Side-chain swaps in a nanobody against sulfur reduction protein DsrE

The target was sulfur reduction protein DsrE from the Terrabacteria group.

Target sequence: MKTLTMFLTTTPYAYENTHTAIQLARAALDKGYAVNLFASADGVHNFSRDQNPKGLPHASKEFAELMARGLRVELCGTCLNFRGIGADDFLPGAEPSSMKRLFGLMKLSDVFITLGS

Starting nanobody, numbered sequentially along the chain: QVQLQESGGGLVQAGGSLRLSCAASGGTHGIFGMAWFRQAPGKAREFAAGILPELDVTDYEDSVKGRFTISRDNAKNTMYLQMNSLKPEDTAVYYCAAKLSRSNILLSDESLYDYWGKGTQVTVSS

Predicted structure:
């Protein structure tokens, strides 16, 4: 089984990287990949629980659907702390993590993709 | 203690429809996800459909997509599986399952489910 890891650093509503991450994750899951997404910097906002994107794509809804299908989501803990985001403020299934863990994912993945500004 | 009771199984001709029900009772407040699994004669039990009501998310095994629809009635604590365009290959015992954990939300992994019903037989004749 091949592993894809995406490193996402941009907010859901200012850049197209969120849409790209969603489409790549969906395609990779369909092909039987193990799929990881590590969110850092402003990318952690993609996983806020109570988004109301009236007239915009529902990033948190799309990611919840993908996580229910096996997408593993890790959020940089330091980045969450800097932004005042607590454990109850992000989607169930997403896990606080570290940049050290990101490095481990880079070494273990067959494909590693950065989605930044 | 959560208890799950399936109903609605039976014998149906190919191309027909059935609607399965799973009534949950007991400590149902903590249920985070529910699913239908099925076991055909001589085969391993496999995922058919699942739902995460809080997130409004559903997922389906590929062979049932477009034919089966999972839903939930909050007022009755009941989950349903509408099965249309049934095929002989859908013949199986169908089990309702419920999961409490919010930390791993993968719907298709049967090891993540805490409570199981006793199953209801669906038989599709050619």
């Amino acid at each position: 089984m091949k592993t894809l890891t995406m490193f996402l650093t941009t907010t859901p509503y200012a850049y197209e990287n969120t849409h790209t991450a969603i489409q790549l994750a969906r395609a990779a899951l369909d092909k039987g990949y193990a799929v990881n997404l590590f969110a850092s910097a402003d990318g952690v906002h993609n996983f806020s629980r109570d988004q109301n994107p009236k007239g915009l794509p529902h990033a948190s809804k799309e990611f919840a659907e993908l996580m229910a299908r096996g997408l593993r989501v890790e959020l940089c803990g330091t980045c969450l702390n800097f932004r005042g985001i607590g454990a109850d403020d992000f989607l169930p299934g997403a896990e606080p993590s570290s940049m050290k863990r990101l490095f481990g994912l880079m070494k273990l993945s067959d494909v590693f993709i950065t989605l930044g500004s | 203690q959560v208890q799950l009771q399936e109903s609605g199984g039976g014998l149906v001709q190919a191309g027909g429809s059935l609607r399965l029900s799973c009534a949950a009772s007991g400590g149902t407040h903590g249920i985070f996800g529910m699913a239908w699994f099925r076991q055909a004669p001589g085969k391993a039990r496999e995922f058919a459909a699942g739902i995460l009501p809080e997130l409004d998310v559903t997922d389906y095994e590929d062979s049932v997509k477009g034919r089966f629809t999972i839903s939930r009635d909050n007022a009755k604590n009941t989950m349903y599986l509408q099965m249309n365009s049934l095929k002989p290959e859908d013949t199986a015992v169908y089990y309702c399952a419920a999961k409490l954990s919010r930390s791993n939300i993968l719907l298709s992994d049967e090891s993540l489910y805490d409570y199981w019903g006793k199953g209801t037989q669906v038989t599709v004749s050619s």

The structures and binding effects described here, however plausible, were computed and not measured.

The first variant, E54F+D59Y+N104E, was predicted to bind far more poorly than the starting design, which remained the template. In the binder's CDR2, Glu54 had formed a salt bridge with the target's Arg49, and Asp59 had rested against the target's Arg69; Asn104 in CDR3 had no steady partner. The variant could not be placed reliably on the target. Removing acids from beside arginines was a plausible cost, although no swap was isolated.

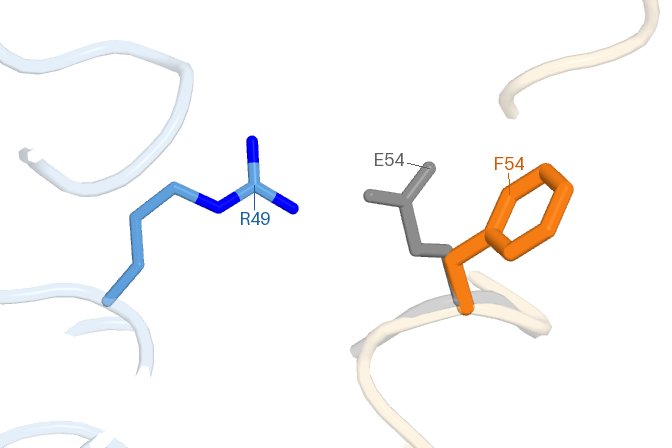
E54F near the target's Arg49, overlaid on the earlier pose, with the old side chain gray, the new one orange and target residues blue. Here and below, any dashes link polar atoms that lie close in one sampled model; a bond that most other predictions lack is treated as absent in the text.

When D56Y+S103T+L106F was set against the template, its modelled binding was far inferior. The binder's Asp56 had held the target's Lys61 through a salt bridge and a backbone hydrogen bond, Ser103 had grazed the target's Gly93 and Glu95, and Leu106 had lain against the target's Arg69. Tyrosine could not supply the charge pairing, but with the variant's position uncertain, any of the swaps might have been responsible.

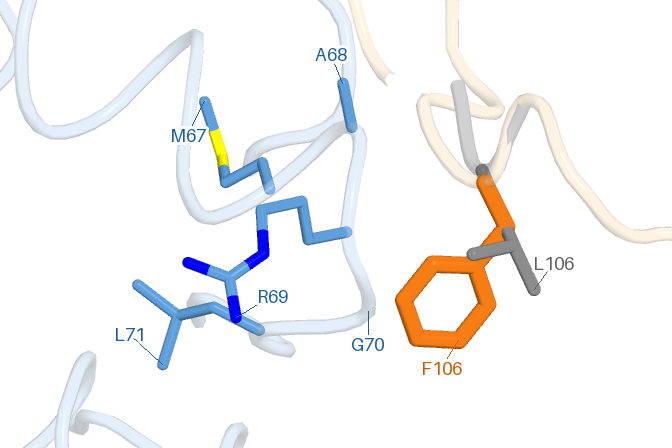
L106F overlaid on the earlier pose, beside target residues Met67 to Leu71.

For L55F, predicted binding was much lower. Leu55 in CDR2 had leaned on Pro92 in a target loop, and the phenylalanine variant found no dependable binding position. Aromatic rings often sit well against proline, so the old contact did not explain the loss in this template.

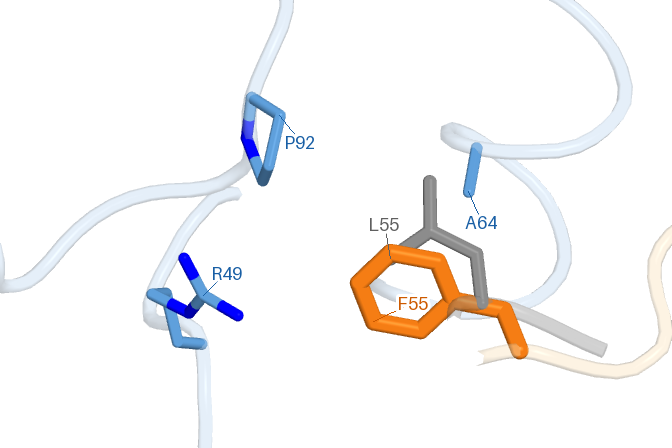
L55F overlaid on the earlier pose, near the target's Arg49, Ala64 and Pro92.

The calculations suggested that L55I+N104D greatly weakened binding, and they gave no clear arrangement for the complex. Isoleucine kept position 55 hydrophobic but moved the branch closer to the backbone, which may have spoiled the fit against the target's Pro92. The other swap added a charge at a binder position that had lacked a stable contact.

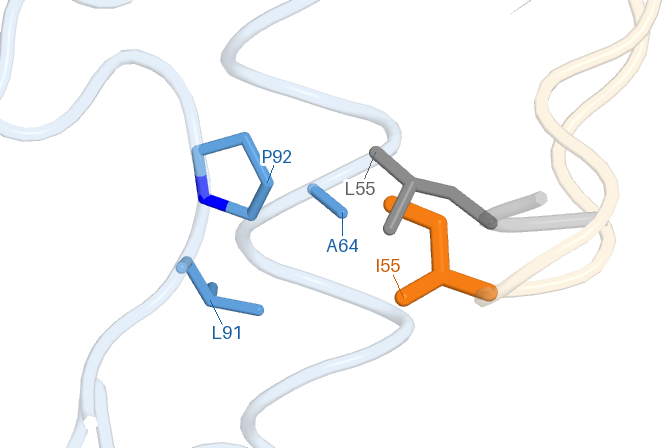
L55I with the target's Ala64, Leu91 and Pro92.

The verdict on L55I+R102I was much poorer predicted binding, with no trustworthy placement. Arg102 in CDR3 had touched the target's Pro92 and made a main-chain hydrogen bond with its Gly93, while lying near the like charge of its Arg49. Isoleucine removed that potential repulsion, but any benefit could not be seen alongside the second swap.

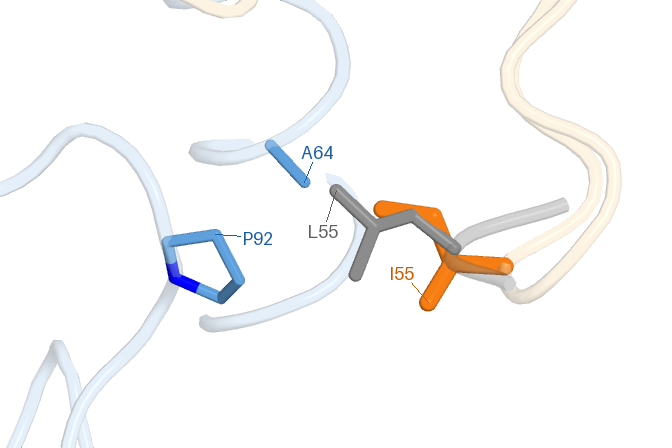
L55I overlaid on the earlier pose, near the target's Ala64 and Pro92.

Compared with the template, G30S+S103R+S111E proved far inferior in the model. The binder's Gly30 and Ser111 had made no lasting contacts, and Ser103 had only brushed the target's Gly93 and Glu95. Arginine might have complemented that glutamate, yet the variant's position was unresolved, and such sparse contacts offered no explanation.

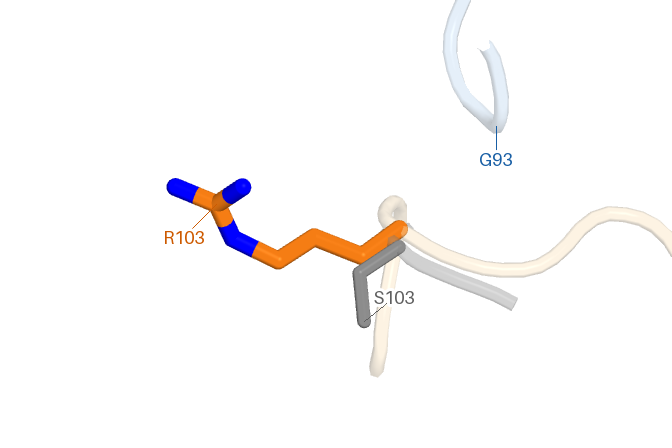
S103R overlaid on the earlier pose, beside the target's Gly93.

With L52Y+D56Y, computed binding fell sharply. Leu52 in CDR2 had just reached the target's Ala68, and Asp56 had paired with the target's Lys61. Two bulky rings may have been hard to accommodate against this helix, though no reliable complex emerged to confirm it.

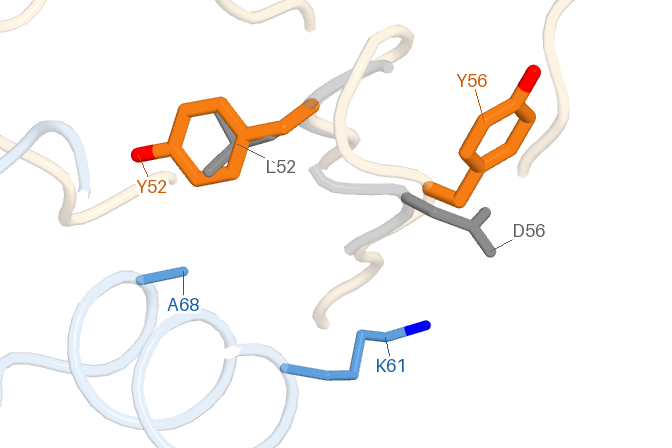
L52Y+D56Y overlaid on the earlier pose, with the target's Lys61 and Ala68.

L55V+D56G was expected to weaken binding severely, and its placement was uncertain. Valine offered less reach toward the target's Pro92, while glycine gave up the salt bridge to the target's Lys61 and allowed more backbone freedom. Together they may have left CDR2 poorly supported.

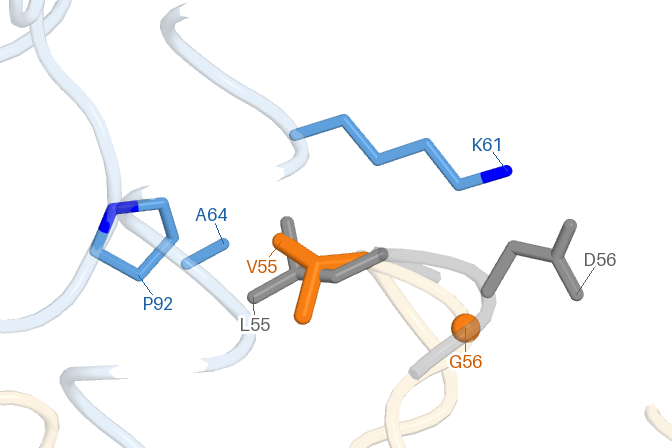
L55V+D56G with the target's Lys61, Ala64 and Pro92.

The result for L52N+D56Y+L107D was far poorer modelled binding, without a credible binding geometry. Leu107 in CDR3 had covered the target's Ala68 and hydrogen-bonded to it backbone to backbone. Both leucines near that alanine became polar, probably a poor match for a methyl group, but the accompanying loss of the binder's Asp56 clouded the interpretation.

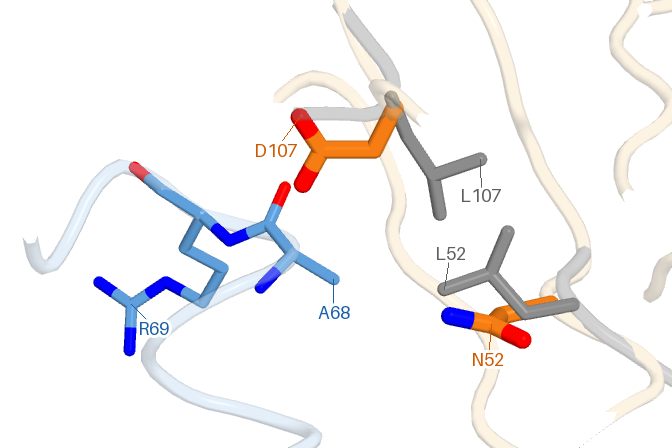
L52N+L107D overlaid on the earlier pose, near the target's Ala68 and Arg69.

Set beside the template, D56E+V57I+I105Y was far inferior in predicted binding and could not be positioned with confidence. The binder's Val57 had sat on the target's Ala64 and Glu65, and its Ile105 against the target's Met67, Ala68 and Pro92. Every swap enlarged a contacting residue, so crowding was a possible cause, even though position 56 kept its charge.

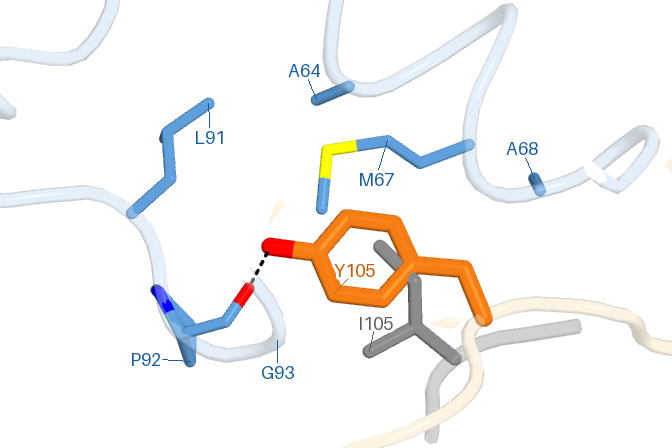
I105Y among the target's Ala64, Met67, Ala68, Leu91, Pro92 and Gly93.

For F32W+L107R, expected binding was much lower, and the model settled on no convincing complex. Phe32 in CDR1 had met the target's Pro92, and Leu107 the target's Ala68. A larger ring at the first site or a charge at the second could have disturbed these nonpolar contacts.

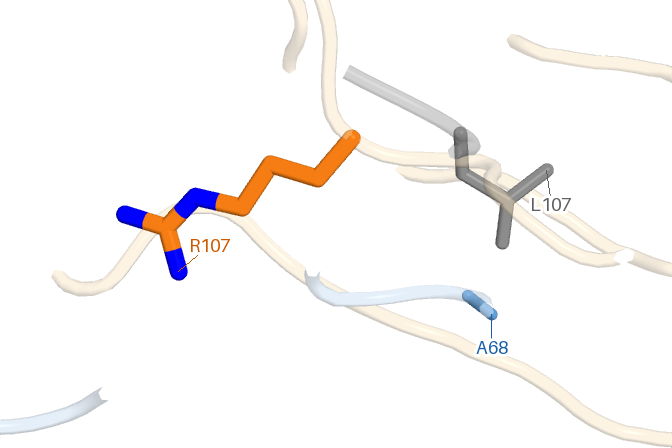
L107R overlaid on the earlier pose, beside the target's Ala68.

D59K alone was predicted to weaken binding greatly. The binder's Asp59 had lain against the target's Arg69, and the lysine variant had no well-defined position. Reversing the charge beside an arginine probably introduced repulsion. After this, the template was still the starting design.

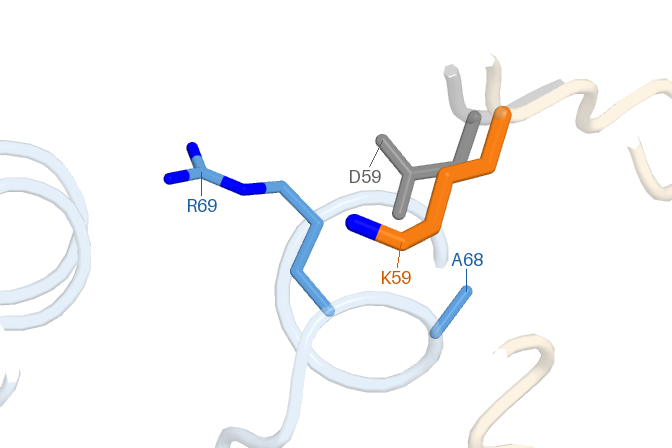
D59K with the target's Ala68 and Arg69.

The verdict on L106R was improved predicted binding, and it became the template. In CDR3, Leu106 had rested on Arg69 in a target helix, whereas the arginine lay against Gly70 in the adjoining loop. The binder's Ile105 also lost its contact with the target's Ala68. This pointed to a small rearrangement of CDR3, but the contacts did not make clear why it helped.

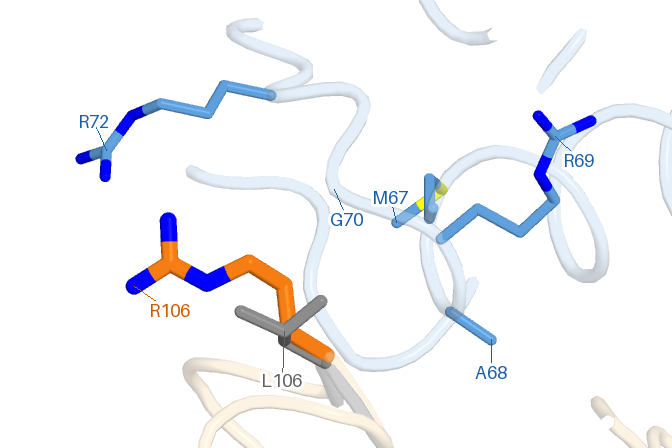
L106R with the target's Met67, Ala68, Arg69, Gly70 and Arg72.

Against the new template, E54D+L55I+S103A was far inferior in computed binding, with an indeterminate pose. Aspartate shortened the acid that had reached the target's Arg49, isoleucine reshaped the contact with the target's Pro92, and alanine removed a peripheral hydroxyl. Every variant carrying L55I had fared badly, which cast suspicion on it, although it always came with other swaps.

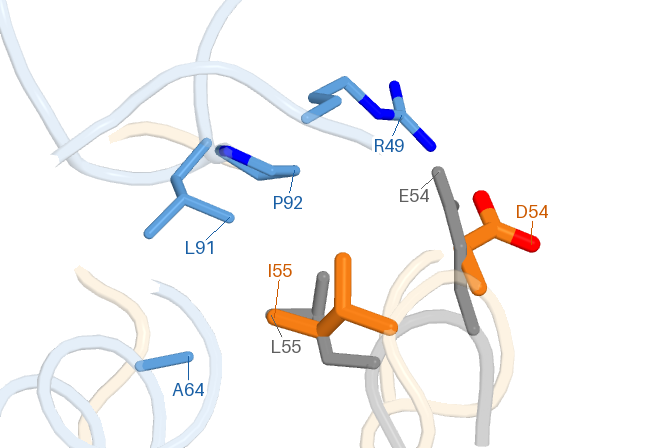
E54D+L55I with the target's Arg49, Ala64, Leu91 and Pro92.

With L52N+D56I+R102H, modelled binding dropped steeply and no dependable complex was obtained. The swaps put a polar group near the target's Ala68, removed the acid paired with its Lys61, and shortened the side chain lying along its Pro92. Both CDR2 and CDR3 were altered, so the loss could not be assigned to either.

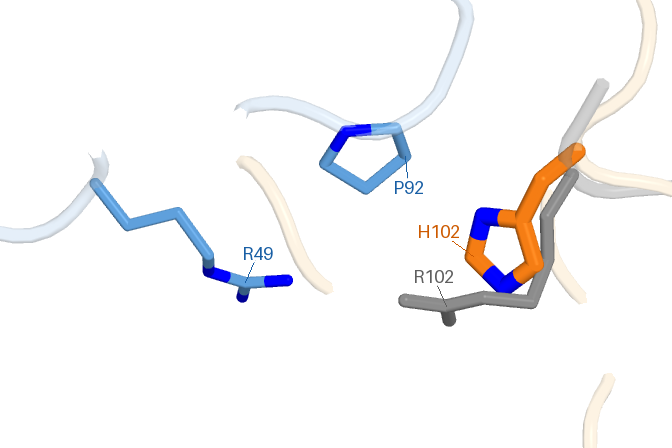
R102H overlaid on the earlier pose, near the target's Arg49 and Pro92.

The calculations suggested that S103K+I105L+R106L strengthened binding, and all three swaps were carried forward. The template's Ile105 had leaned on the target's Met67, while leucine there also reached the target's Pro92 and Gly93. The restored Leu106 spanned the target's Arg69 and Gly70. Lys103 only skimmed the target's Arg72, Gly93 and Glu95. Broader nonpolar contact by the two leucines was a reasonable explanation, though their contributions were not separated from the lysine's.

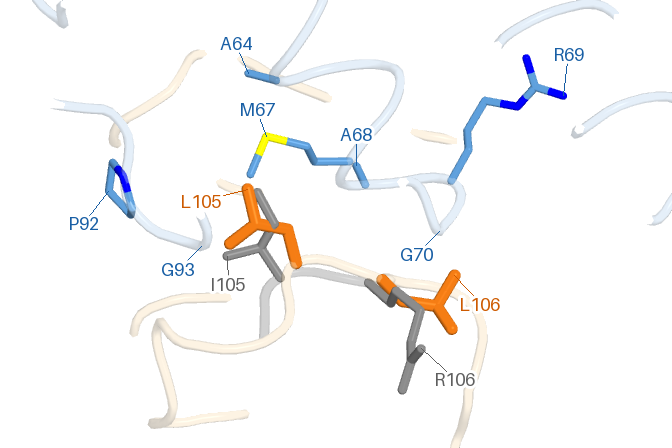
I105L+R106L with the target's Ala64, Met67 to Gly70, Pro92 and Gly93.

The result for H29L+L55F was improved predicted binding, making this the template. Position 29 in CDR1 had no steady target contact before or after. Where Leu55 had met the target's Pro92, Phe55 also reached its Ser60, Ala64 and Leu91, apparently filling a largely nonpolar patch between helix and loop. The binder's Leu52 settled against the target's Ala64 and Ala68, and its Glu54 against the target's Pro92, while its Asp56 lost the salt bridge and hydrogen bond to the target's Lys61.

L55F had fared very badly in the starting design. Its effect therefore seemed to depend on context, whether Leu29, the revised CDR3 or both.

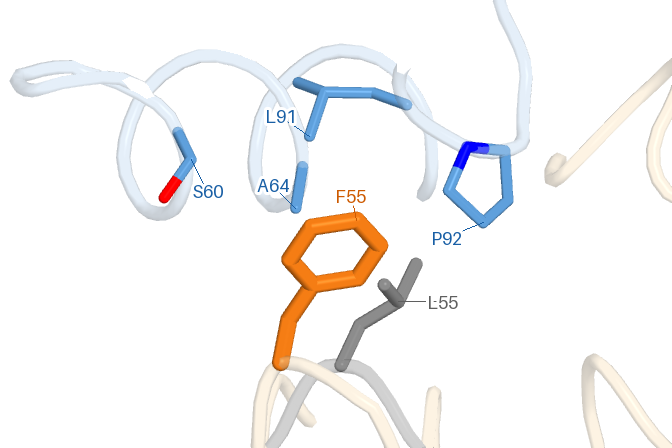
L55F with the target's Ser60, Ala64, Leu91 and Pro92.

When L105I was set against this template, its predicted binding was far inferior, and the swap was dropped. The binder's Leu105 had fitted against the target's Met67, Pro92 and Gly93, but the isoleucine variant could not be placed reliably. The two residues have the same size, which suggested that the position of the branch mattered. Earlier templates had tolerated isoleucine, so this preference also appeared to depend on the surrounding residues.

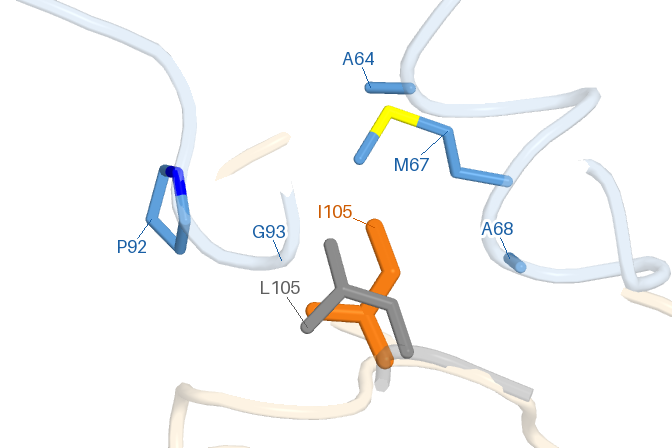
L105I with the target's Ala64, Met67, Ala68, Pro92 and Gly93.

The best design overall carried H29L+L55F+S103K+I105L relative to the start. It was predicted to bind far better than the starting nanobody, and its interface was modelled with confidence.

Final sequence: QVQLQESGGGLVQAGGSLRLSCAASGGTLGIFGMAWFRQAPGKAREFAAGILPEFDVTDYEDSVKGRFTISRDNAKNTMYLQMNSLKPEDTAVYYCAAKLSRKNLLLSDESLYDYWGKGTQVTVSS

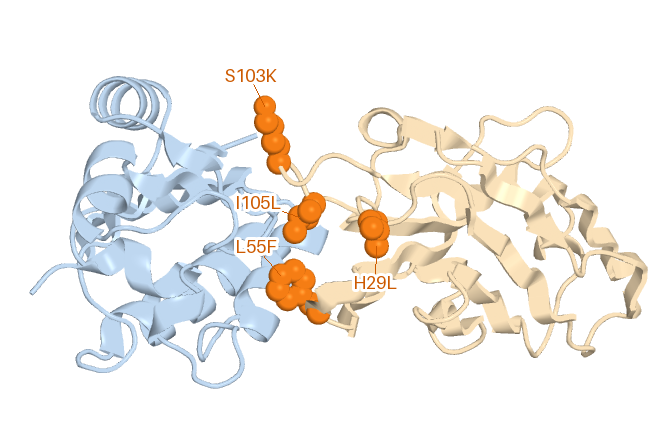
The whole final complex, with the target pale blue, the binder pale orange and the side chains that differ from the start as orange spheres.

The predictions favored a binder that covered the target's Pro92 loop and the neighboring helix face at Ala64, Met67 and Ala68 with well-fitted nonpolar side chains. The binder's Phe32, Phe55 and Leu105 gathered around the proline, and its Leu52, Val57 and Leu107 lay along the helix. Phenylalanine at 55 and leucine at 105 were favored in the final combination, which included Leu29 and Lys103.

Polar contacts completed the modelled site. The binder's Glu54 paired with the target's Arg49, and its Arg102 hydrogen-bonded to the target backbone at Ala87, Phe90 and Gly93. Its Leu106 and Leu107 made main-chain hydrogen bonds with the target's Met67 and Ala68, respectively, while its Lys103 and Asn104 rested on the target's Glu95 and Arg72. The salt bridge to the target's Lys61 appeared dispensable, although no variant that replaced the binder's Asp56 improved.

The predictions argued against lysine at binder position 59 and against isoleucine at 105 in the final setting. Less firmly, because these swaps came in groups, they disfavored isoleucine or valine at 55, charged residues at 107, and replacing Glu54 or Arg102. Above all, they favored judging each swap within the template that would carry it.